Engineer: What is the target, and where does the antibody meet it?

Analyst: It is a FeoA-like domain protein from Pontibacillus, from a family associated with ferrous iron transport. The site is mostly beta strand, edged by short loops, and mixes hydrophobic and charged side chains. All structures and binding outcomes here are computer predictions, not measurements.

Engineer: We start from an antibody Fv, with each chain numbered sequentially.

Target: MLITLSEAYVGNHFQIKHIEATGQHEQRLYRLGIEVNTTLVLIRKINAGQMIAVQIGEKTVALQKEETDQIYGEVLG

Starting antibody: VH: QVQLVQSGAEVKKPGASVKVSCKVSGYSITKFDVHWVRQAPGKGLEWMGGFYPSEGKTIYAQKFQGRVTMTEDTSTDTAYMELSSLRSEDTAVYYCATEDQEKMILFPFDPWGRGTLVTVSS VL: QSALTQPPSASGSPGQSVTISCTGTSSEVRGLDFVSWYQQHPGKAPKLMIYEVSKRPSGVPDRFSGSKSGNTASLTVSGLQAEDEADYYCSSLGADPNTYVFGTGTKVTVL

Folding the sequences together gives this model.
């Protein structure tokens, strides 16, 4: 069952299955290495989820709610 | 400026429980994650757990699981840490510290309370 | 048995530099991108000196600097002053990022 990245919790390992973002958001996500099948770890939610920090491999990336609402995936066991 | 005011020193016997308080002054406690860190005499800092209101959860260090309870009273902006089945090894200064939910995600433990000495002796 | 290992002591003369290491493993910490450093004088609460590896909170002098390389984070205190004599602890997120780990601590002595 797919959820948005905004709906995940700190500590979740999240695998991206679908990205609805377009335009500038799509380009930003691509530059950050965020694409389908990327696995990330949710590290923190800031300002009531308006910004979400995730770890991809060895780097930490901050994403805006506009982006995390458009990233769909599954929480891995 | 956030200030953390802790309850006074306590002397307990083995097997008893202790409940230490930490009042957040100047701000609503719900704006912070509140952490508890202890330090035995002459020893290092040891993270015990945290209360995370934005995630609706409490996380305890595995070592203390089953003996510690962390709660908050939002009407008084006060956090509590209760440690049960006390042993002499639990003699320590117990600190509360805050992590501001609105700052960058990796800015933990600022400020700290002054600490509460808990002495466990027979 | 701490996941973050520091040397137990370090020393320097006034005006010199002291560097404190903090070494972790990937199985026990969430990497060292999240390292913070605390100074503790005897009888006092810890004070945050460095966060996110190398950033300084307001009021912390720039002679305190942090870095990392591989599995090791470092705190450097340059221009050593008598007031820098204290215990120093590193900290980072545990393997579960809901948790925290403190380093073993380093006593800095100013000679």
């Amino acid at each position: 069952m797919l959820i948005t990245l905004s709906e995940a919790y700190v500590g979740n390992h999240f695998q991206i299955k679908h990205i609805e973002a377009t335009g500038q958001h799509e380009q930003r996500l691509y530059r950050l290495g965020i694409e389908v099948n990327t696995t990330l770890v949710l590290i923190r939610k800031i300002n009531a989820g308006q910004m979400i920090a995730v770890q991809i491999g060895e780097k930490t990336v901050a994403l805006q709610k506009e982006e995390t609402d458009q990233i769909y995936g599954e929480v891995l066991g | 400026q956030v200030q953390l005011v802790q309850s006074g020193a306590e002397v307990k016997k083995p097997g008893a429980s202790v409940k230490v308080s930490c009042k957040v002054s100047g701000y609503s406690i719900t704006k912070f994650d509140v952490h508890w860190v202890r330090q035995a005499p002459g020893k290092g800092l040891e993270w015990m757990g945290g209360f995370y209101p934005s995630e609706g959860k409490t996380i305890y260090a595995q070592k203390f699981q089953g003996r510690v309870t962390m709660t908050e009273d939002t009407s008084t902006d006060t956090a509590y840490m209760e440690l049960s089945s006390l042993r002499s090894e639990d003699t320590a200064v117990y600190y509360c510290a805050t992590e501001d939910q609105e700052k960058m995600i990796l800015f933990p433990f600022d400020p700290w309370g002054r600490g509460t000495l808990v002495t466990v002796s027979s | 048995q701490s996941a973050l290992t520091q040397p137990p002591s370090a020393s320097g003369s006034p005006g010199q530099s002291v560097t404190i290491s903090c070494t972790g493993t990937s199985s026990e910490v969430r990497g060292l991108d999240f390292v913070s450093w605390y100074q503790q004088h005897p009888g006092k609460a810890p004070k945050l000196m460095i966060y996110e590896v190398s950033k300084r909170p307001s009021g912390v002098p720039d002679r305190f600097s942090g870095s990392k390389s591989g599995n090791t984070a470092s705190l450097t205190v340059s221009g050593l002053q008598a007031e820098d004599e204290a215990d120093y602890y590193c900290s980072s997120l545990g393997a579960d990022p809901n948790t925290y780990v403190f380093g073993t601590g380093t006593k800095v002595t100013v000679l």

Is binding gained or reduced with light asparagine 98 to glutamine?

Analyst: Reduced, in the prediction. Light Asn98, in CDR-L3, rests against target Val10 and hydrogen-bonds to its backbone. With glutamine, no reliable pose emerges. The amide is the same, so the extra methylene may carry it past its partner. The starting design remains our template, the one each new variant is built on.

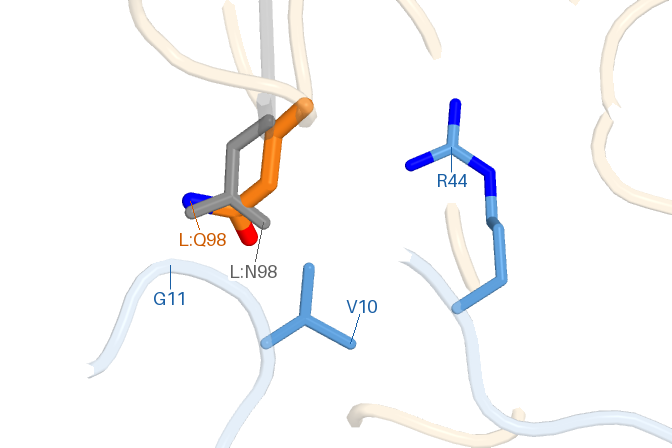
Light asparagine 98 to glutamine, with the old side chain in gray, the new one in orange, and target Val10, Gly11 and Arg44 in blue. In every panel, a dashed line is a polar contact in that particular model; only those that persist from model to model count as bonds in the text.

Engineer: Does heavy isoleucine 105 to asparagine improve binding?

Analyst: No, a predicted regression. Heavy Ile105, in CDR-H3, has no consistent contact with the target, yet the asparagine variant cannot be placed with confidence. The contacts don't explain this; perhaps the hydrophobic side chain supports the loop's shape.

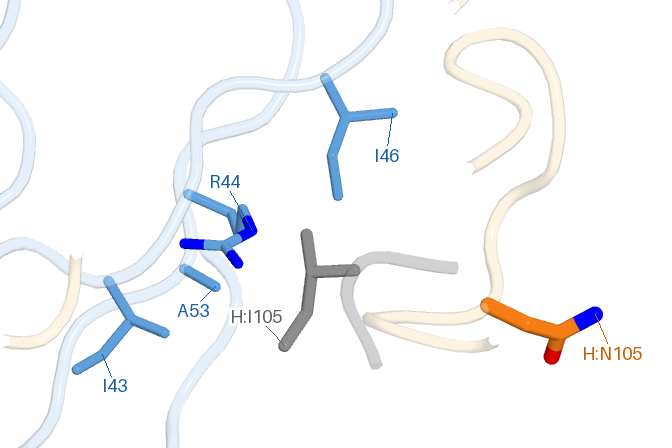
Heavy isoleucine 105 to asparagine, laid onto the template's pose, with target Ile43, Arg44, Ile46 and Ala53.

Engineer: Any binding penalty from heavy glutamine 101 to histidine?

Analyst: Yes, a computed penalty. Heavy Gln101, in CDR-H3, makes a backbone-to-backbone hydrogen bond with target Asn47, and histidine leaves the pose uncertain. Histidine has the same backbone groups, so its ring may act indirectly, by changing how the loop sits.

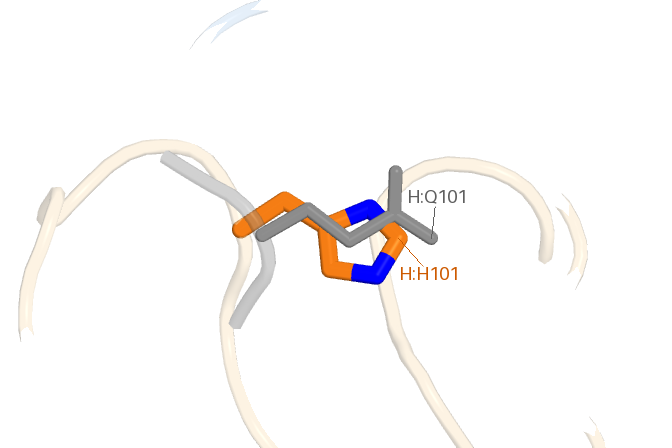
Heavy glutamine 101 to histidine, laid onto the template's pose, with no target residue near enough to draw.

Engineer: Is binding gained or reduced with heavy leucine 106 to phenylalanine?

Analyst: Gained, as modelled. Heavy Leu106, in CDR-H3, makes no lasting target contact, whereas phenylalanine lies against target Arg44. The larger, flat ring plausibly reaches a surface that leucine misses, and aromatic faces pair well with arginine. In CDR-H2, heavy Glu55 also picks up a hydrogen bond to the backbone of target Val10. This variant becomes the template.

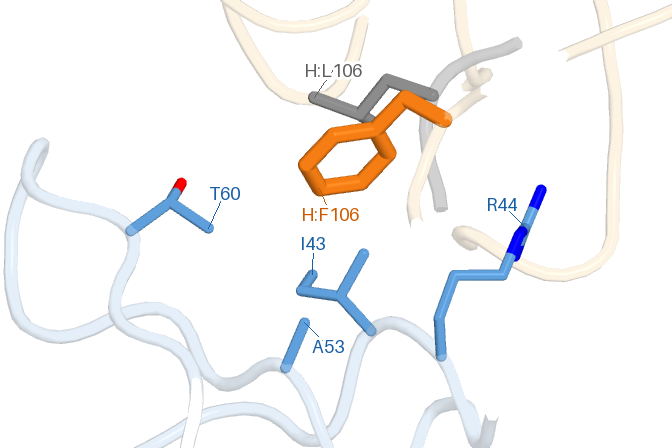
Heavy leucine 106 to phenylalanine, with target Ile43, Arg44, Ala53 and Thr60.

Engineer: Does the light leucine 93 to valine variant represent an improvement?

Analyst: No, binding is expected to regress. Light Leu93, in CDR-L3, only grazes target Ile43 and Arg44, and valine gives no dependable pose. Being shorter and branched nearer the backbone, it probably withdraws from an already marginal contact.

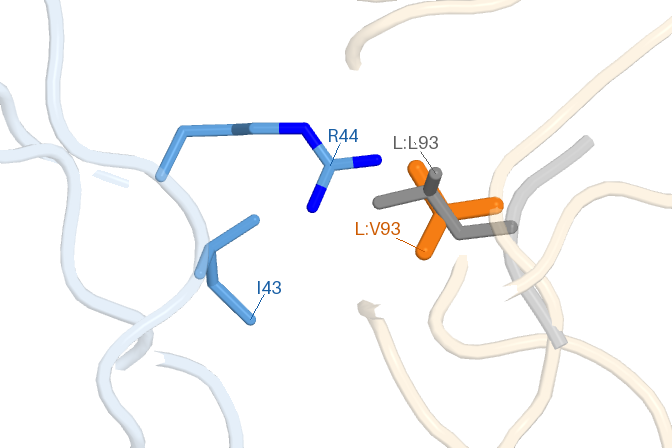
Light leucine 93 to valine, with target Ile43 and Arg44.

Engineer: Any penalty from heavy lysine 57 to tyrosine together with light leucine 93 to phenylalanine?

Analyst: None; it's a predicted bonus. In CDR-H2, heavy Lys57 hydrogen-bonds to the backbone of target Val10, while tyrosine merely brushes that residue. Light Phe93 turns leucine's glancing contact into packing against target Ile43, Arg44, Ala53 and Thr60, which offer a ring plenty of nonpolar surface.

The pose also shifts. Heavy Asp33 gains a salt bridge with target Arg44, and heavy Tyr52 settles against the same arginine. Heavy Glu55 leaves target Val10 for Lys45, and heavy Gln101 loses its backbone bond to target Asn47. The new ring is a tempting explanation, but neither mutation appears alone, so the credit can't be divided. Both enter the template.

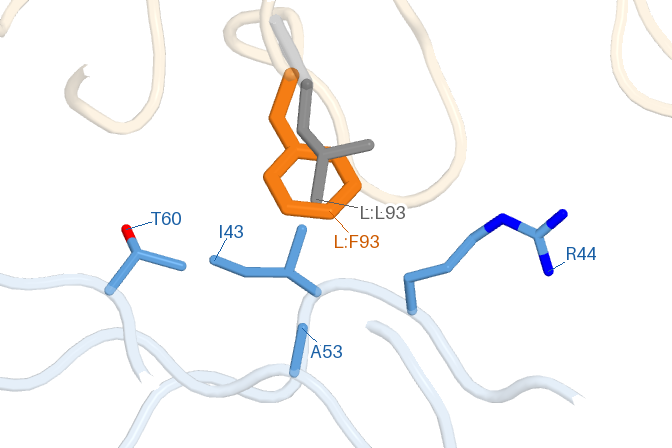
Light leucine 93 to phenylalanine, with the old binder laid onto the new pose beside target Ile43, Arg44, Ala53 and Thr60.

Engineer: Is binding gained or reduced with heavy histidine 35 to arginine?

Analyst: Greatly reduced, by the prediction. Heavy His35, in CDR-H1, sits just within reach of target Arg44, and the variant finds no convincing pose. A long, positive side chain here probably repels that arginine and crowds its acidic partners.

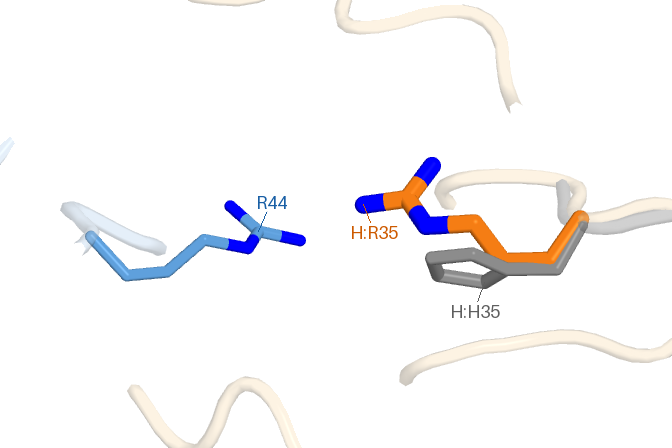
Heavy histidine 35 to arginine, laid onto the template's pose, with target Arg44.

Engineer: Does light phenylalanine 93 to tryptophan, with light proline 97 to phenylalanine, improve binding?

Analyst: No, a large computed regression. In the template, light Phe93 covers target Ile43, Arg44, Ala53 and Thr60, and light Pro97 sits against target Gly11. With both enlarged, the pose is unresolved. Tryptophan may overfill its space, or losing proline may loosen CDR-L3; this variant can't separate the two.

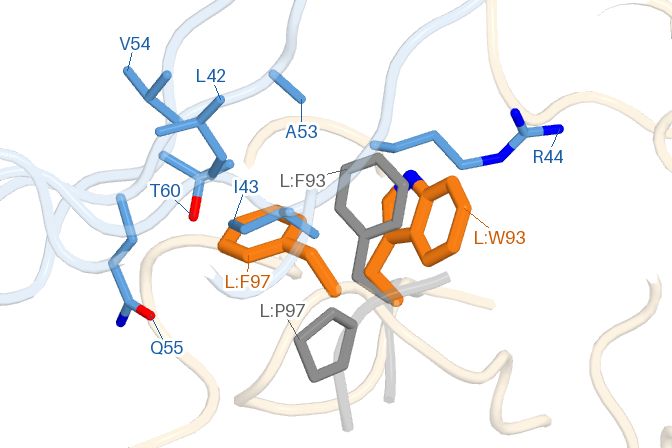
Light phenylalanine 93 to tryptophan and proline 97 to phenylalanine, laid onto the template's pose, with target residues including Ile43, Arg44, Ala53 and Thr60.

Engineer: Any binding penalty from heavy glutamate 55 to phenylalanine?

Analyst: Yes, a large one is predicted. Heavy Glu55 lies along target Lys45 and hydrogen-bonds to the backbone of target Ala48. Phenylalanine yields no trustworthy pose. It can neither accept that bond nor complement lysine's charge, which suggests this edge needs a polar partner.

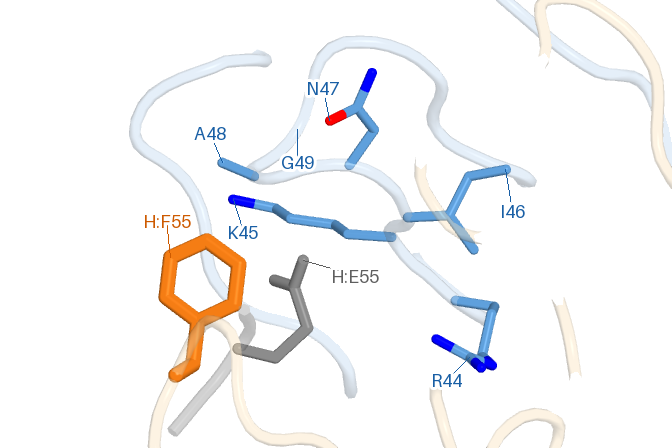
Heavy glutamate 55 to phenylalanine, laid onto the template's pose, with target Arg44 through Gly49.

Engineer: Is binding gained or reduced with heavy serine 54 to aspartate?

Analyst: Reduced, as computed. Heavy Ser54, in CDR-H2, skims target Ala48, and aspartate actually packs against it more fully, so the contacts don't account for the loss. One possibility is that another negative charge beside heavy Glu55 is unfavorable.

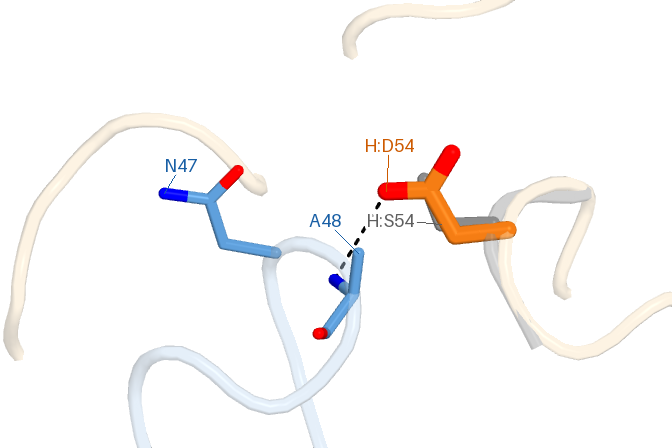
Heavy serine 54 to aspartate, with target Asn47 and Ala48.

Engineer: Does the heavy proline 53 to isoleucine variant represent an improvement?

Analyst: Yes, a predicted improvement. Neither residue holds a contact with the target, but nearby heavy Glu55 gains packing against target Ile46 and Ala48 and a hydrogen bond to the backbone of target Gly49. Removing proline's backbone constraint may let CDR-H2 fit the target's loop more closely. The template now includes heavy Ile53.

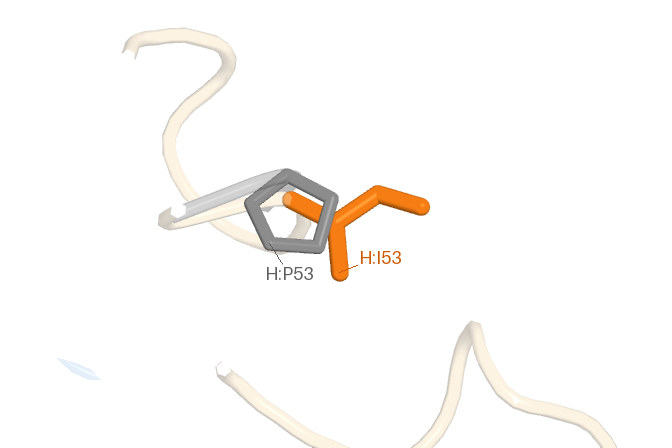
Heavy proline 53 to isoleucine, with no target residue near enough to draw.

Engineer: Any penalty from heavy serine 54 to arginine?

Analyst: None; it's a modelled bonus. In this template, heavy Ser54 touches target Asn47 and hydrogen-bonds to its backbone. Arginine also bonds to Asn47 and spreads across both it and target Ala48, while heavy Glu55 gives up its packing on Ala48. Unlike aspartate, arginine offers reach and hydrogen-bond donors, which may suit this loop, though the two come from different templates. Heavy Arg54 is carried forward.

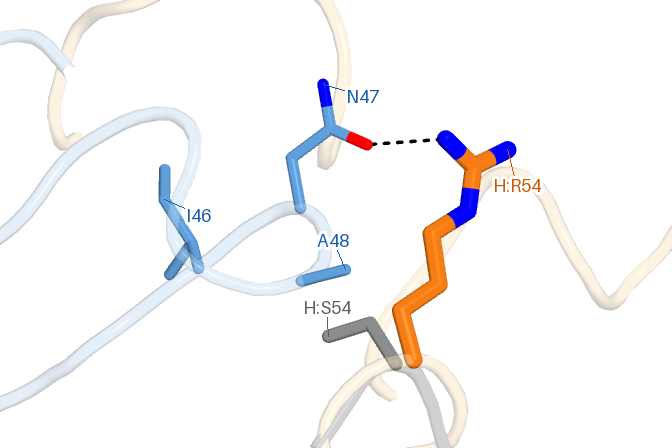
Heavy serine 54 to arginine, with target Ile46, Asn47 and Ala48.

Engineer: Is binding gained or reduced with light proline 97 to tryptophan?

Analyst: Sharply reduced, in the prediction. Light Pro97 nestles against target Gly11 and Ile43, and tryptophan leaves no clear placement. As the earlier double mutation also suggests, there may be little room for an aromatic here, or CDR-L3 may depend on proline's rigidity.

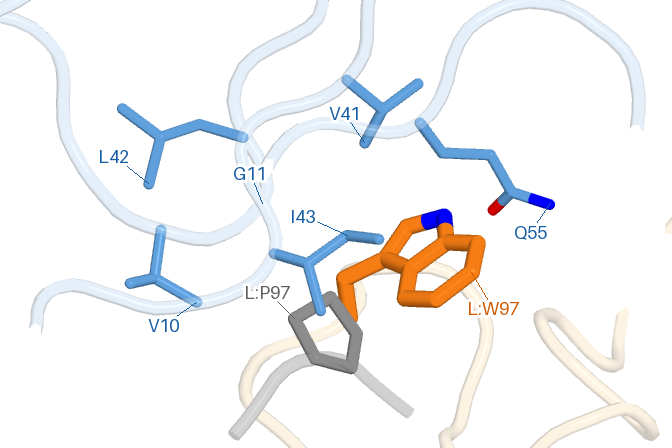
Light proline 97 to tryptophan, with target residues including Val10, Gly11, Val41 and Ile43.

Engineer: Does light arginine 30 to histidine improve binding?

Analyst: No; predicted binding is about the same. Light Arg30, in CDR-L1, leans on target Ile43 and hydrogen-bonds to target Gln55 and, through its own backbone, to target Thr60. Histidine preserves all of this and adds packing on Gln55, so arginine's length seems dispensable. The template keeps arginine.

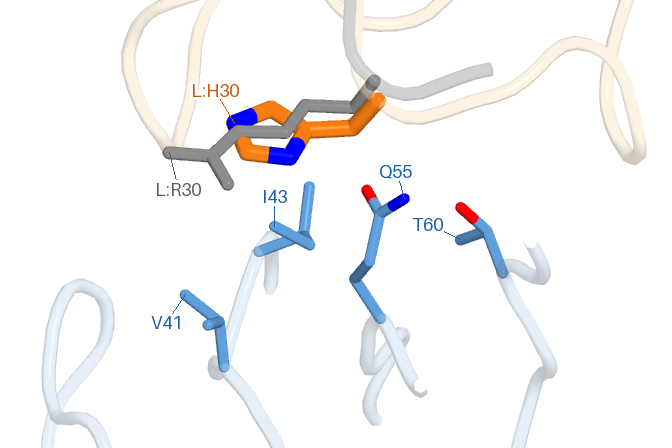
Light arginine 30 to histidine, with target Val41, Ile43, Gln55 and Thr60.

Engineer: Any binding penalty from light phenylalanine 93 to tyrosine?

Analyst: Yes, a severe one is expected. Light Phe93 fits against target Ile43, Arg44, Ala53 and Thr60, but the tyrosine variant has no secure pose. The only addition is a hydroxyl, which may clash or be buried without a partner. A snug, nonpolar space would also fit the leucine, valine and tryptophan results.

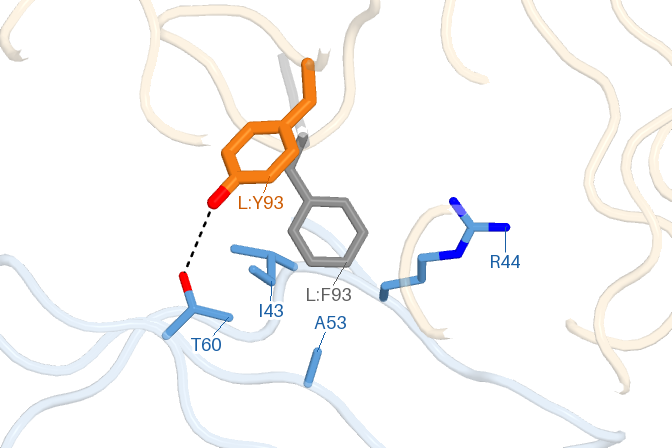
Light phenylalanine 93 to tyrosine, with target Ile43, Arg44, Ala53 and Thr60.

Engineer: Which design comes out best overall?

Analyst: The one carrying heavy Ile53, Arg54, Tyr57 and Phe106 with light Phe93. Its modelled interface is confident, and it is predicted to bind far better than the start.

Final antibody: VH: QVQLVQSGAEVKKPGASVKVSCKVSGYSITKFDVHWVRQAPGKGLEWMGGFYIREGYTIYAQKFQGRVTMTEDTSTDTAYMELSSLRSEDTAVYYCATEDQEKMIFFPFDPWGRGTLVTVSS VL: QSALTQPPSASGSPGQSVTISCTGTSSEVRGLDFVSWYQQHPGKAPKLMIYEVSKRPSGVPDRFSGSKSGNTASLTVSGLQAEDEADYYCSSFGADPNTYVFGTGTKVTVL

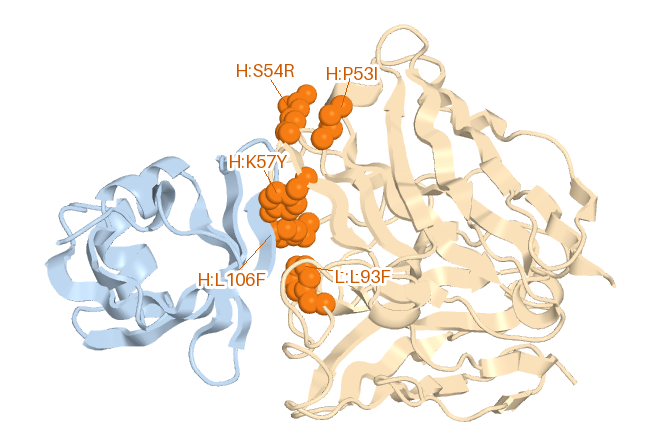
The whole final complex, with the target in pale blue, the antibody in pale orange, and side chains that differ from the start as orange spheres.

Engineer: So what does this target want from a binder?

Analyst: The predictions favor surrounding target Arg44 with acids and aromatic rings: salt bridges from heavy Asp33 and Glu99, and packing from heavy Tyr52, heavy Phe106 and light Phe93. The phenylalanines also cover the neighboring strands, with heavy Phe106 reaching target Ile46, Met51, Ile52, Ala53 and Ala62 in the final complex.

At the target's Asn47 and Ala48 loop, they favor long polar side chains that hydrogen-bond, such as heavy Arg54 and Glu55, with isoleucine rather than proline just before them. Near target Val10, Gly11 and Ile43, they favor compact light Pro97 and Asn98, while light position 30 accepts arginine or histidine.

They disfavor arginine at heavy 35, aspartate at heavy 54, phenylalanine at heavy 55, a bulky ring at light 97, and either a smaller side chain or an added hydroxyl at light 93. They also favor keeping heavy Gln101 and Ile105, a sign that side chains may matter for a loop's shape as well as for what they touch.